Scientist: How does a nanobody grip a surface where greasy helix side chains lie beside a strand with polar backbone groups and charged neighbors? That is the problem posed by this Roadblock/LAMTOR2 domain-containing protein from Roseovarius.

The target is: MNIAEYLDQMRRDIPDCSLVSFGDLRTGLSLRASAADPLRQDQLEEILQHAAFTFSVSDALAATGETETADQQSAIVARPQGVLIFVRSPDEPSDVICCLCRDATAETRVVNGANKLFHGMAGGS

The starting nanobody, numbered sequentially along its chain, is: EVQLQASGGGFVQPGGSLRLSCAASGSISSLDMVGWFRQAPGKEREFVSAIRVSGKSPSYYADSVKGRFTISRDNSKNTVYLQMNSLRAEDTATYYCAPITIRPNPGVLLYWGQGTQVTVSS

Predicted complex (target, then binder):
Amino acid sequence: MNIAEYLDQMRRDIPDCSLVSFGDLRTGLSLRASAADPLRQDQLEEILQHAAFTFSVSDALAATGETETADQQSAIVARPQGVLIFVRSPDEPSDVICCLCRDATAETRVVNGANKLFHGMAGGS
Amino acid sequence: EVQLQASGGGFVQPGGSLRLSCAASGSISSLDMVGWFRQAPGKEREFVSAIRVSGKSPSYYADSVKGRFTISRDNSKNTVYLQMNSLRAEDTATYYCAPITIRPNPGVLLYWGQGTQVTVSS
Repeated sequence: MNIAEYLDQMRRDIPDCSLVSFGDLRTGLSLRASAADPLRQDQLEEILQHAAFTFSVSDALAATGETETADQQSAIVARPQGVLIFVRSPDEPSDVICCLCRDATAETRVVNGANKLFHGMAGGS
Repeated sequence: EVQLQASGGGFVQPGGSLRLSCAASGSISSLDMVGWFRQAPGKEREFVSAIRVSGKSPSYYADSVKGRFTISRDNSKNTVYLQMNSLRAEDTATYYCAPITIRPNPGVLLYWGQGTQVTVSS
């Protein structure tokens, strides 16, 4: 199964999810996307930059040593018209799934879908 | 739901001081943490400092500002402050404050609005 078909299936399987994209945090490139309403490449890359920044904050707080470490694989950003949910691969931390959903209740489904993709990629290599 | 607004920026000489304010439109104690972030032209946004605003109030600092910046809160004014001392040209940036929510899983929730400009120039 190719990545494009998987992202389409993932988007359809998650209630009220309008975007599932796969990108590279290191280069800032959005590689594949499934969207209910098409987005320009620069819009997809803006979302990816938001993911990179959000993870950099999460990592900085985990590194302080004065608080309990939170899981840094996923992050959520609230927006006026929904939430962005980001999930990065534990095996290849530059790989990230970015989703735009109605609210944070989608988080578990997004994390599970992203991890299934990441594990399939790692297992296939 | 709670809106945060940064203010107090300005022009200052190297070695000078400035205090930024982050005012909440609702109860700040309904948040977990408030963080300060900055973005210089042509650079990525970076973490500066954070404070837990409920319960015990531990504070966190990026290495580049430790010892020079102090984050604090005033519950009666629903405001978080960033006291910036010994300012350097490298501190020139637009400064933002935003709520931070840390959960066991998945991570940090961030939302921010307009920033306040800090310019350190000789």

Colleague: Every structure and binding outcome here is computed, not measured. Initially, the nanobody's framework lies against the target helix carrying F53 and L61, while its CDR3 loop meets the strand around target I76. Each mutant is compared with the template, the best design so far.

Scientist: What happens with S59R in the nanobody's CDR2 and P104I in CDR3?

Colleague: The pair is predicted to be harmful. S59 has no steady contact and P104 only grazes target D71. The mutant cannot be placed with confidence, so the cause is unclear.

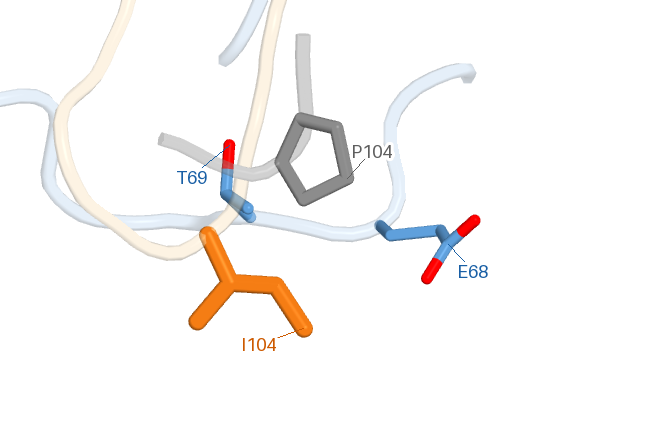
P104I near target E68 and T69, with the old side chain gray, the new one orange and target residues blue. These views use one predicted model apiece and draw its polar contacts as dashes; the text counts only contacts that most of the models share.

Scientist: And I102V with G107L, both in CDR3?

Colleague: This is a better predicted binder and becomes the template. V102 largely lets go of target L61. Where glycine only brushed target S74, L107 rests on S58 and takes over V108's backbone hydrogen bond to target I76. The pose shifts, and framework R45 gains a hydrogen bond to target H50. Neither swap can take sole credit.

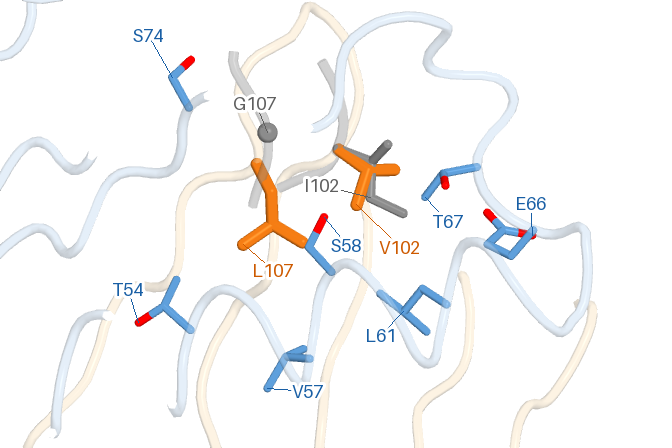
G107L and I102V with target T54, V57, S58, L61 and S74.

Scientist: What about V108P with L110W in the same loop?

Colleague: Together they are predicted to be very harmful. In the template, V108 sits against target I76 and L110 skims A78. No reliable pose emerges for the mutant. Proline lacks a backbone NH and may disrupt strand pairing, though tryptophan could also be responsible.

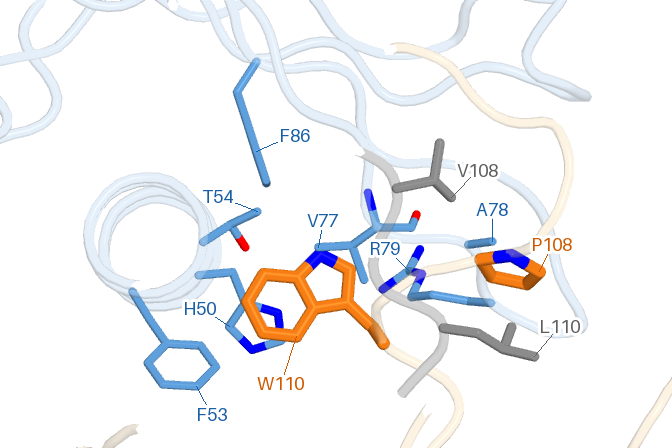
L110W and V108P laid onto the template's pose, with target F53, T54, V77 and A78.

Scientist: Suppose CDR3 takes N105G.

Colleague: That is predicted to be harmless, with no clear gain, so the template stays. Asparagine lightly touches target T69, A70 and D71, and glycine still brushes the last two. The side chain seems to contribute little here.

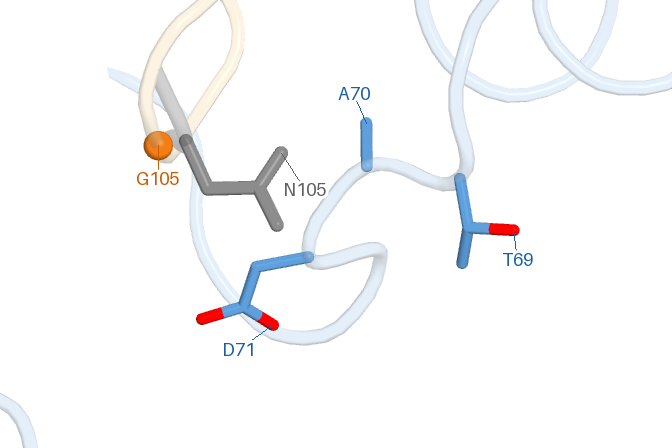
N105G beside target T69, A70 and D71.

Scientist: How does L107M fare?

Colleague: It is predicted to be helpful and is carried forward. Methionine keeps leucine's backbone bond to target I76 and its contact with S58, while also reaching T54 and V57. A longer, flexible, unbranched side chain probably fits this helix surface more closely.

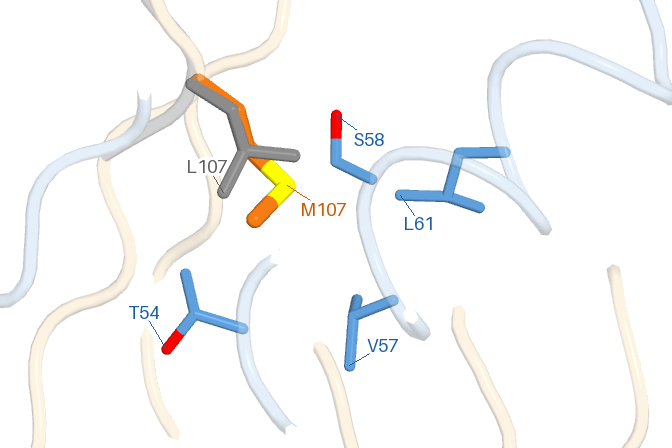
L107M among target T54, V57, S58 and L61.

Scientist: What does R52N do in CDR2?

Colleague: It gives a much poorer predicted binder. R52 forms a salt bridge with target E66, which the short, neutral asparagine hardly reaches. Framework Y60 also loses its hydrogen bond to E66, so this template appears to depend on that polar cluster.

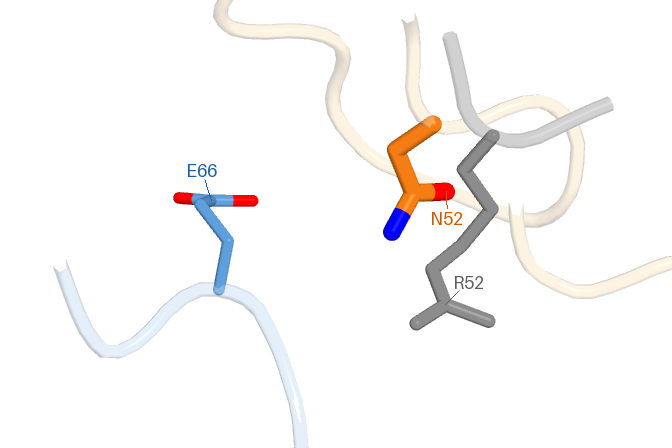
R52N near target E66.

Scientist: And R52M with Y111K in CDR3?

Colleague: The prediction is that they are very harmful. The template has R52 bridging to target E66 and Y111 bonding backbone to backbone with A78. Methionine cannot form a salt bridge, but with two swaps and no dependable pose, blame stays uncertain.

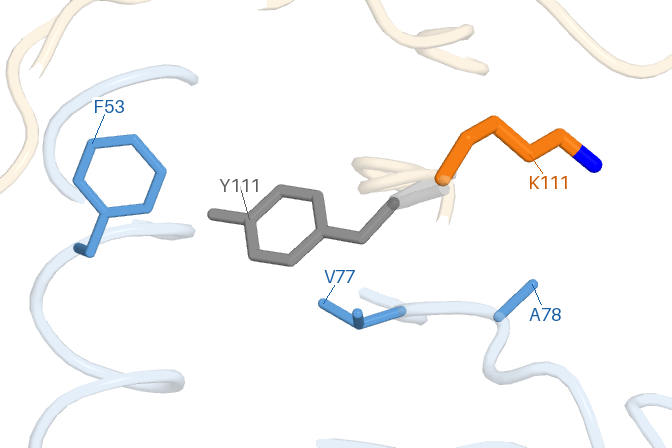
Y111K with target F53, V77 and A78.

Scientist: What comes of L109I with Y111R?

Colleague: A far poorer predicted binder. L109 makes backbone bonds to target I76 and A78, while isoleucine keeps only the first. R111 also loses tyrosine's backbone bond to A78. This end of the strand pairing seems to loosen, through either swap or both.

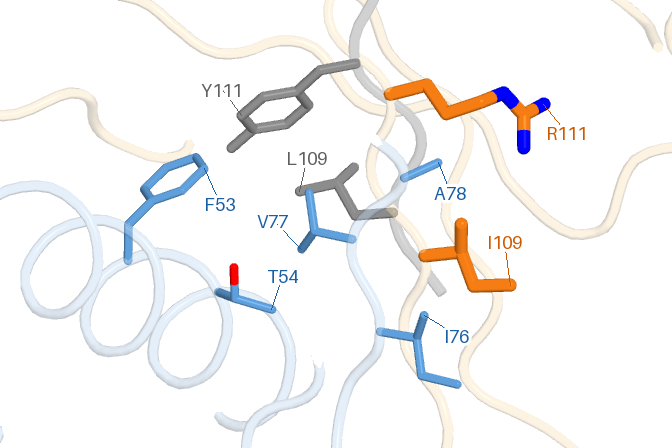
L109I and Y111R with target F53, I76, V77 and A78.

Scientist: How about P106T in CDR3?

Colleague: That swap is predicted to be helpful, giving a new template. Proline simply leans on target S74, I76 and E107. Threonine still touches I76, but hydrogen-bonds to S74 and E107 and, through its backbone, to Q72. Nearby, nanobody N105 gains backbone bonds to S74, and R103 a salt bridge to E107. A hydroxyl and a freed backbone NH plausibly suit this polar patch.

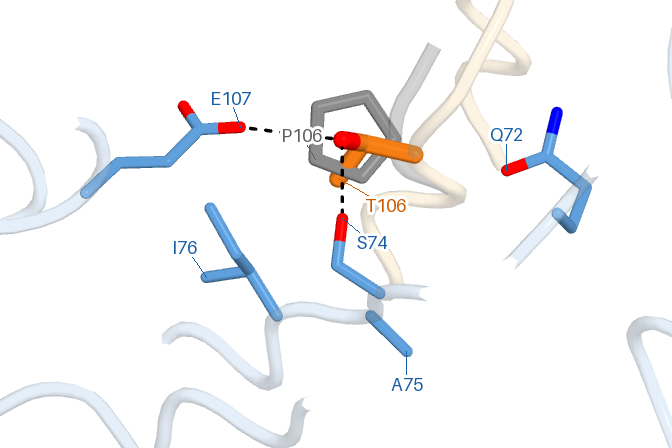
P106T with target Q72, S74, I76 and E107.

Scientist: What does L109F bring?

Colleague: A much poorer predicted binder. Phenylalanine retains leucine's backbone bonds to target I76 and A78 and adds packing against T54, V57 and V77. However, nanobody M107 trades T54 for L61, and I100 loses L61. The ring may crowd its neighbors despite its extra contacts.

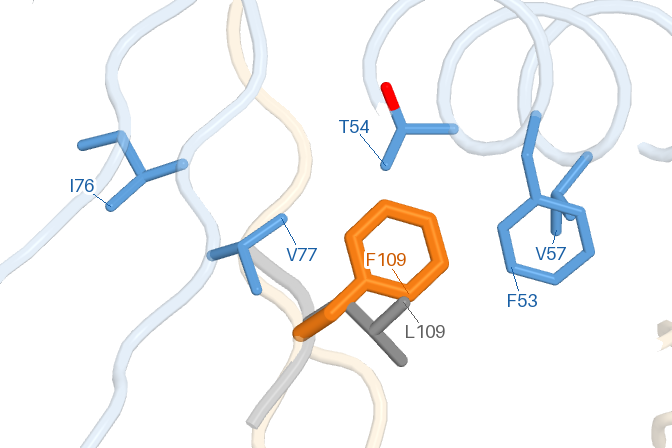
L109F among target F53, T54, V57, I76 and V77.

Scientist: And I100F, also in CDR3?

Colleague: It is predicted to be harmful. Both residues contact target L61. Nanobody L109 gains V77, while R45 loses its packing on H50, but these small shifts do not clearly explain the result.

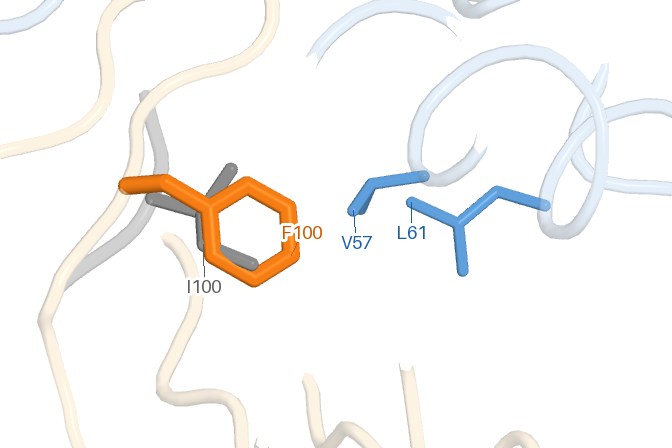
I100F beside target V57 and L61.

Scientist: What about P104N with T106D?

Colleague: This mutant is a far poorer predicted binder. Position 104 touches the target only lightly either way. D106 keeps the backbone bond to target Q72 but loses threonine's hydrogen bonds to S74 and E107 and its contact with I76. Its negative charge lies near E107, so repulsion is plausible, though the swaps are not separated.

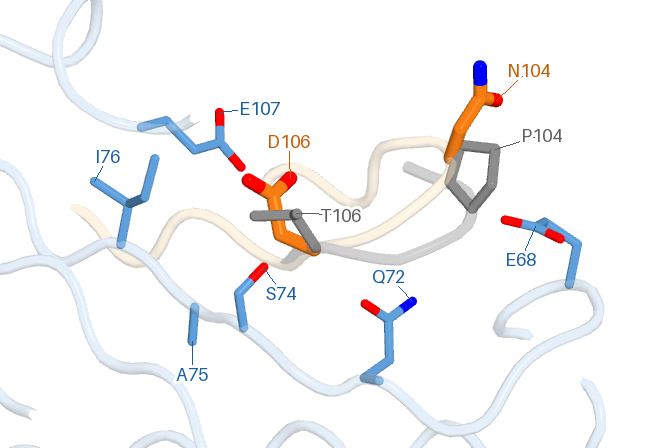
T106D and P104N with target E68, Q72, S74, I76 and E107.

Scientist: How does L109N compare?

Colleague: It is predicted to be very harmful. Leucine's backbone bonds to target I76 and A78 vanish, leaving a faint touch on A78. Nanobody T106 and V108 also lose I76. A polar side chain in these greasy surroundings probably unsettles the paired strand.

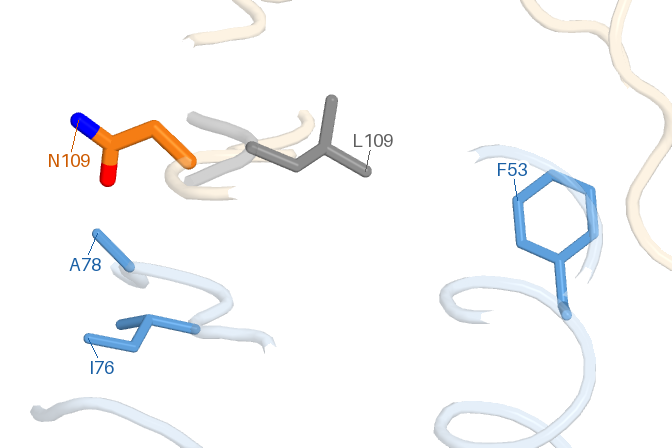
L109N with target F53, I76 and A78.

Scientist: And R52N together with L110Y?

Colleague: The combination is a better predicted binder, and both swaps enter the template. Y110 lies against target A78, which leucine only skimmed. R52 has no steady target contact in the preceding template, nor does N52, so there is no longer a salt bridge to lose. That may explain why R52N is tolerated now, though neither swap's share is isolated.

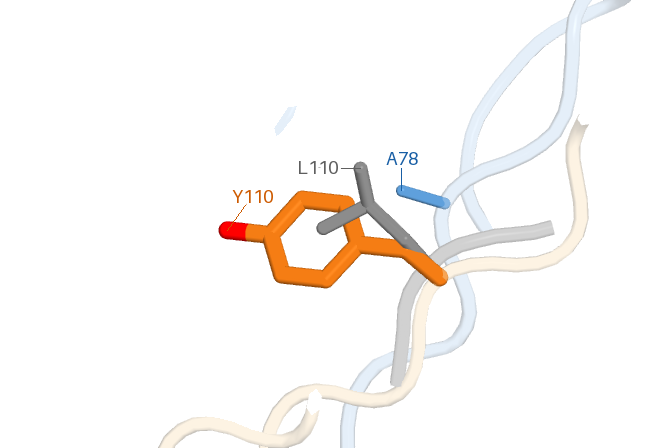
L110Y beside target A78.

Scientist: What happens with M33G in CDR1?

Colleague: The mutant is a much poorer predicted binder. Methionine covers target L61, whereas glycine makes no lasting contact. Nanobody R45 also loses its packing on H50, and R103 its bond to Q72. Removing that nonpolar side chain likely leaves a gap.

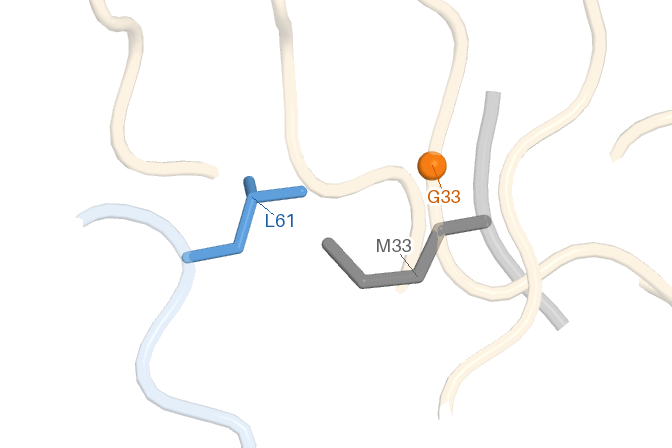
M33G near target L61.

Scientist: And R103Y in CDR3?

Colleague: It is predicted to be harmless but no improvement, so arginine stays. Tyrosine preserves the backbone bond to target Q72 and gives up the salt bridge to E107. Nanobody N105 also loses backbone pairing with Q73 and S74. Those links appear dispensable in this mutant.

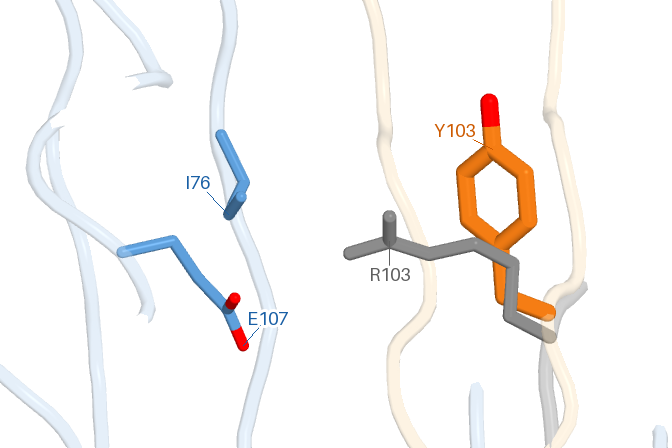
R103Y with target I76 and E107.

Scientist: What about T106S with Y111V?

Colleague: The two are predicted to be harmful. Serine only grazes target S74 and E107, losing threonine's hydrogen bonds and its packing on I76. V111 retains the backbone bond to A78 and adds contacts with R79 and P80. Threonine's methyl may help position its hydroxyl, but valine could share the blame.

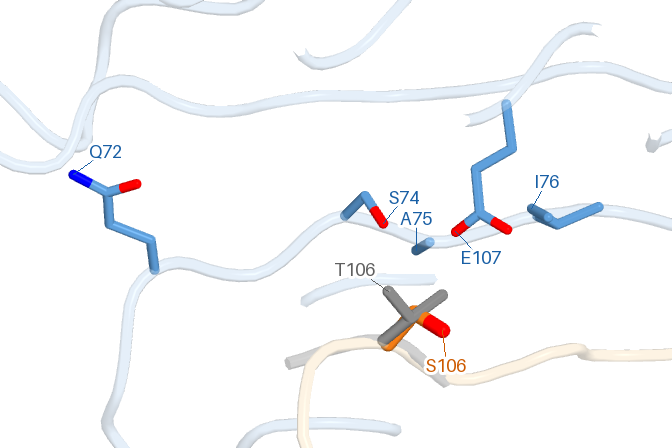
T106S with target Q72, S74, I76 and E107.

Scientist: Which design comes out best overall?

Colleague: The one carrying R52N, I102V, P106T, G107M and L110Y. It is a far better predicted binder than the start, with a confidently modelled interface.

Its sequence is: EVQLQASGGGFVQPGGSLRLSCAASGSISSLDMVGWFRQAPGKEREFVSAINVSGKSPSYYADSVKGRFTISRDNSKNTVYLQMNSLRAEDTATYYCAPITVRPNTMVLYYWGQGTQVTVSS

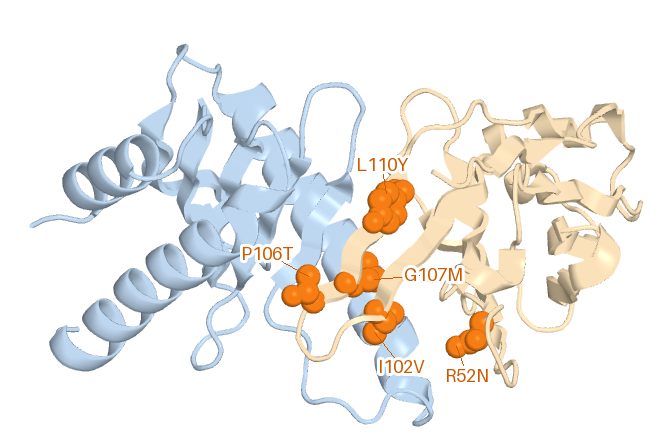
The final complex, with the target pale blue, the nanobody pale orange and side chains that differ from the start as orange spheres.

Scientist: So what does this target want from a binder?

Colleague: The predictions favor CDR3 pairing its backbone with the target strand from Q73 to A78, through nanobody positions 105, 107, 109 and 111. They favor threonine at 106, facing target S74 and E107, flexible methionine at 107 against the helix, and leucine at 109. Tyrosine at 110 suits target A78, although it arrives with another swap. Nanobody M33, Y60 and I100 cover target L61, while framework F37 and F47 meet V57.

The predictions disfavor stripping the side chain from 33, placing phenylalanine at 100 or 109, or putting asparagine at 109. Less certainly, they argue against negative charge at 106, proline at 108 and positive charge at 111. Arginine at 52 seems worth keeping only while it actually pairs with target E66.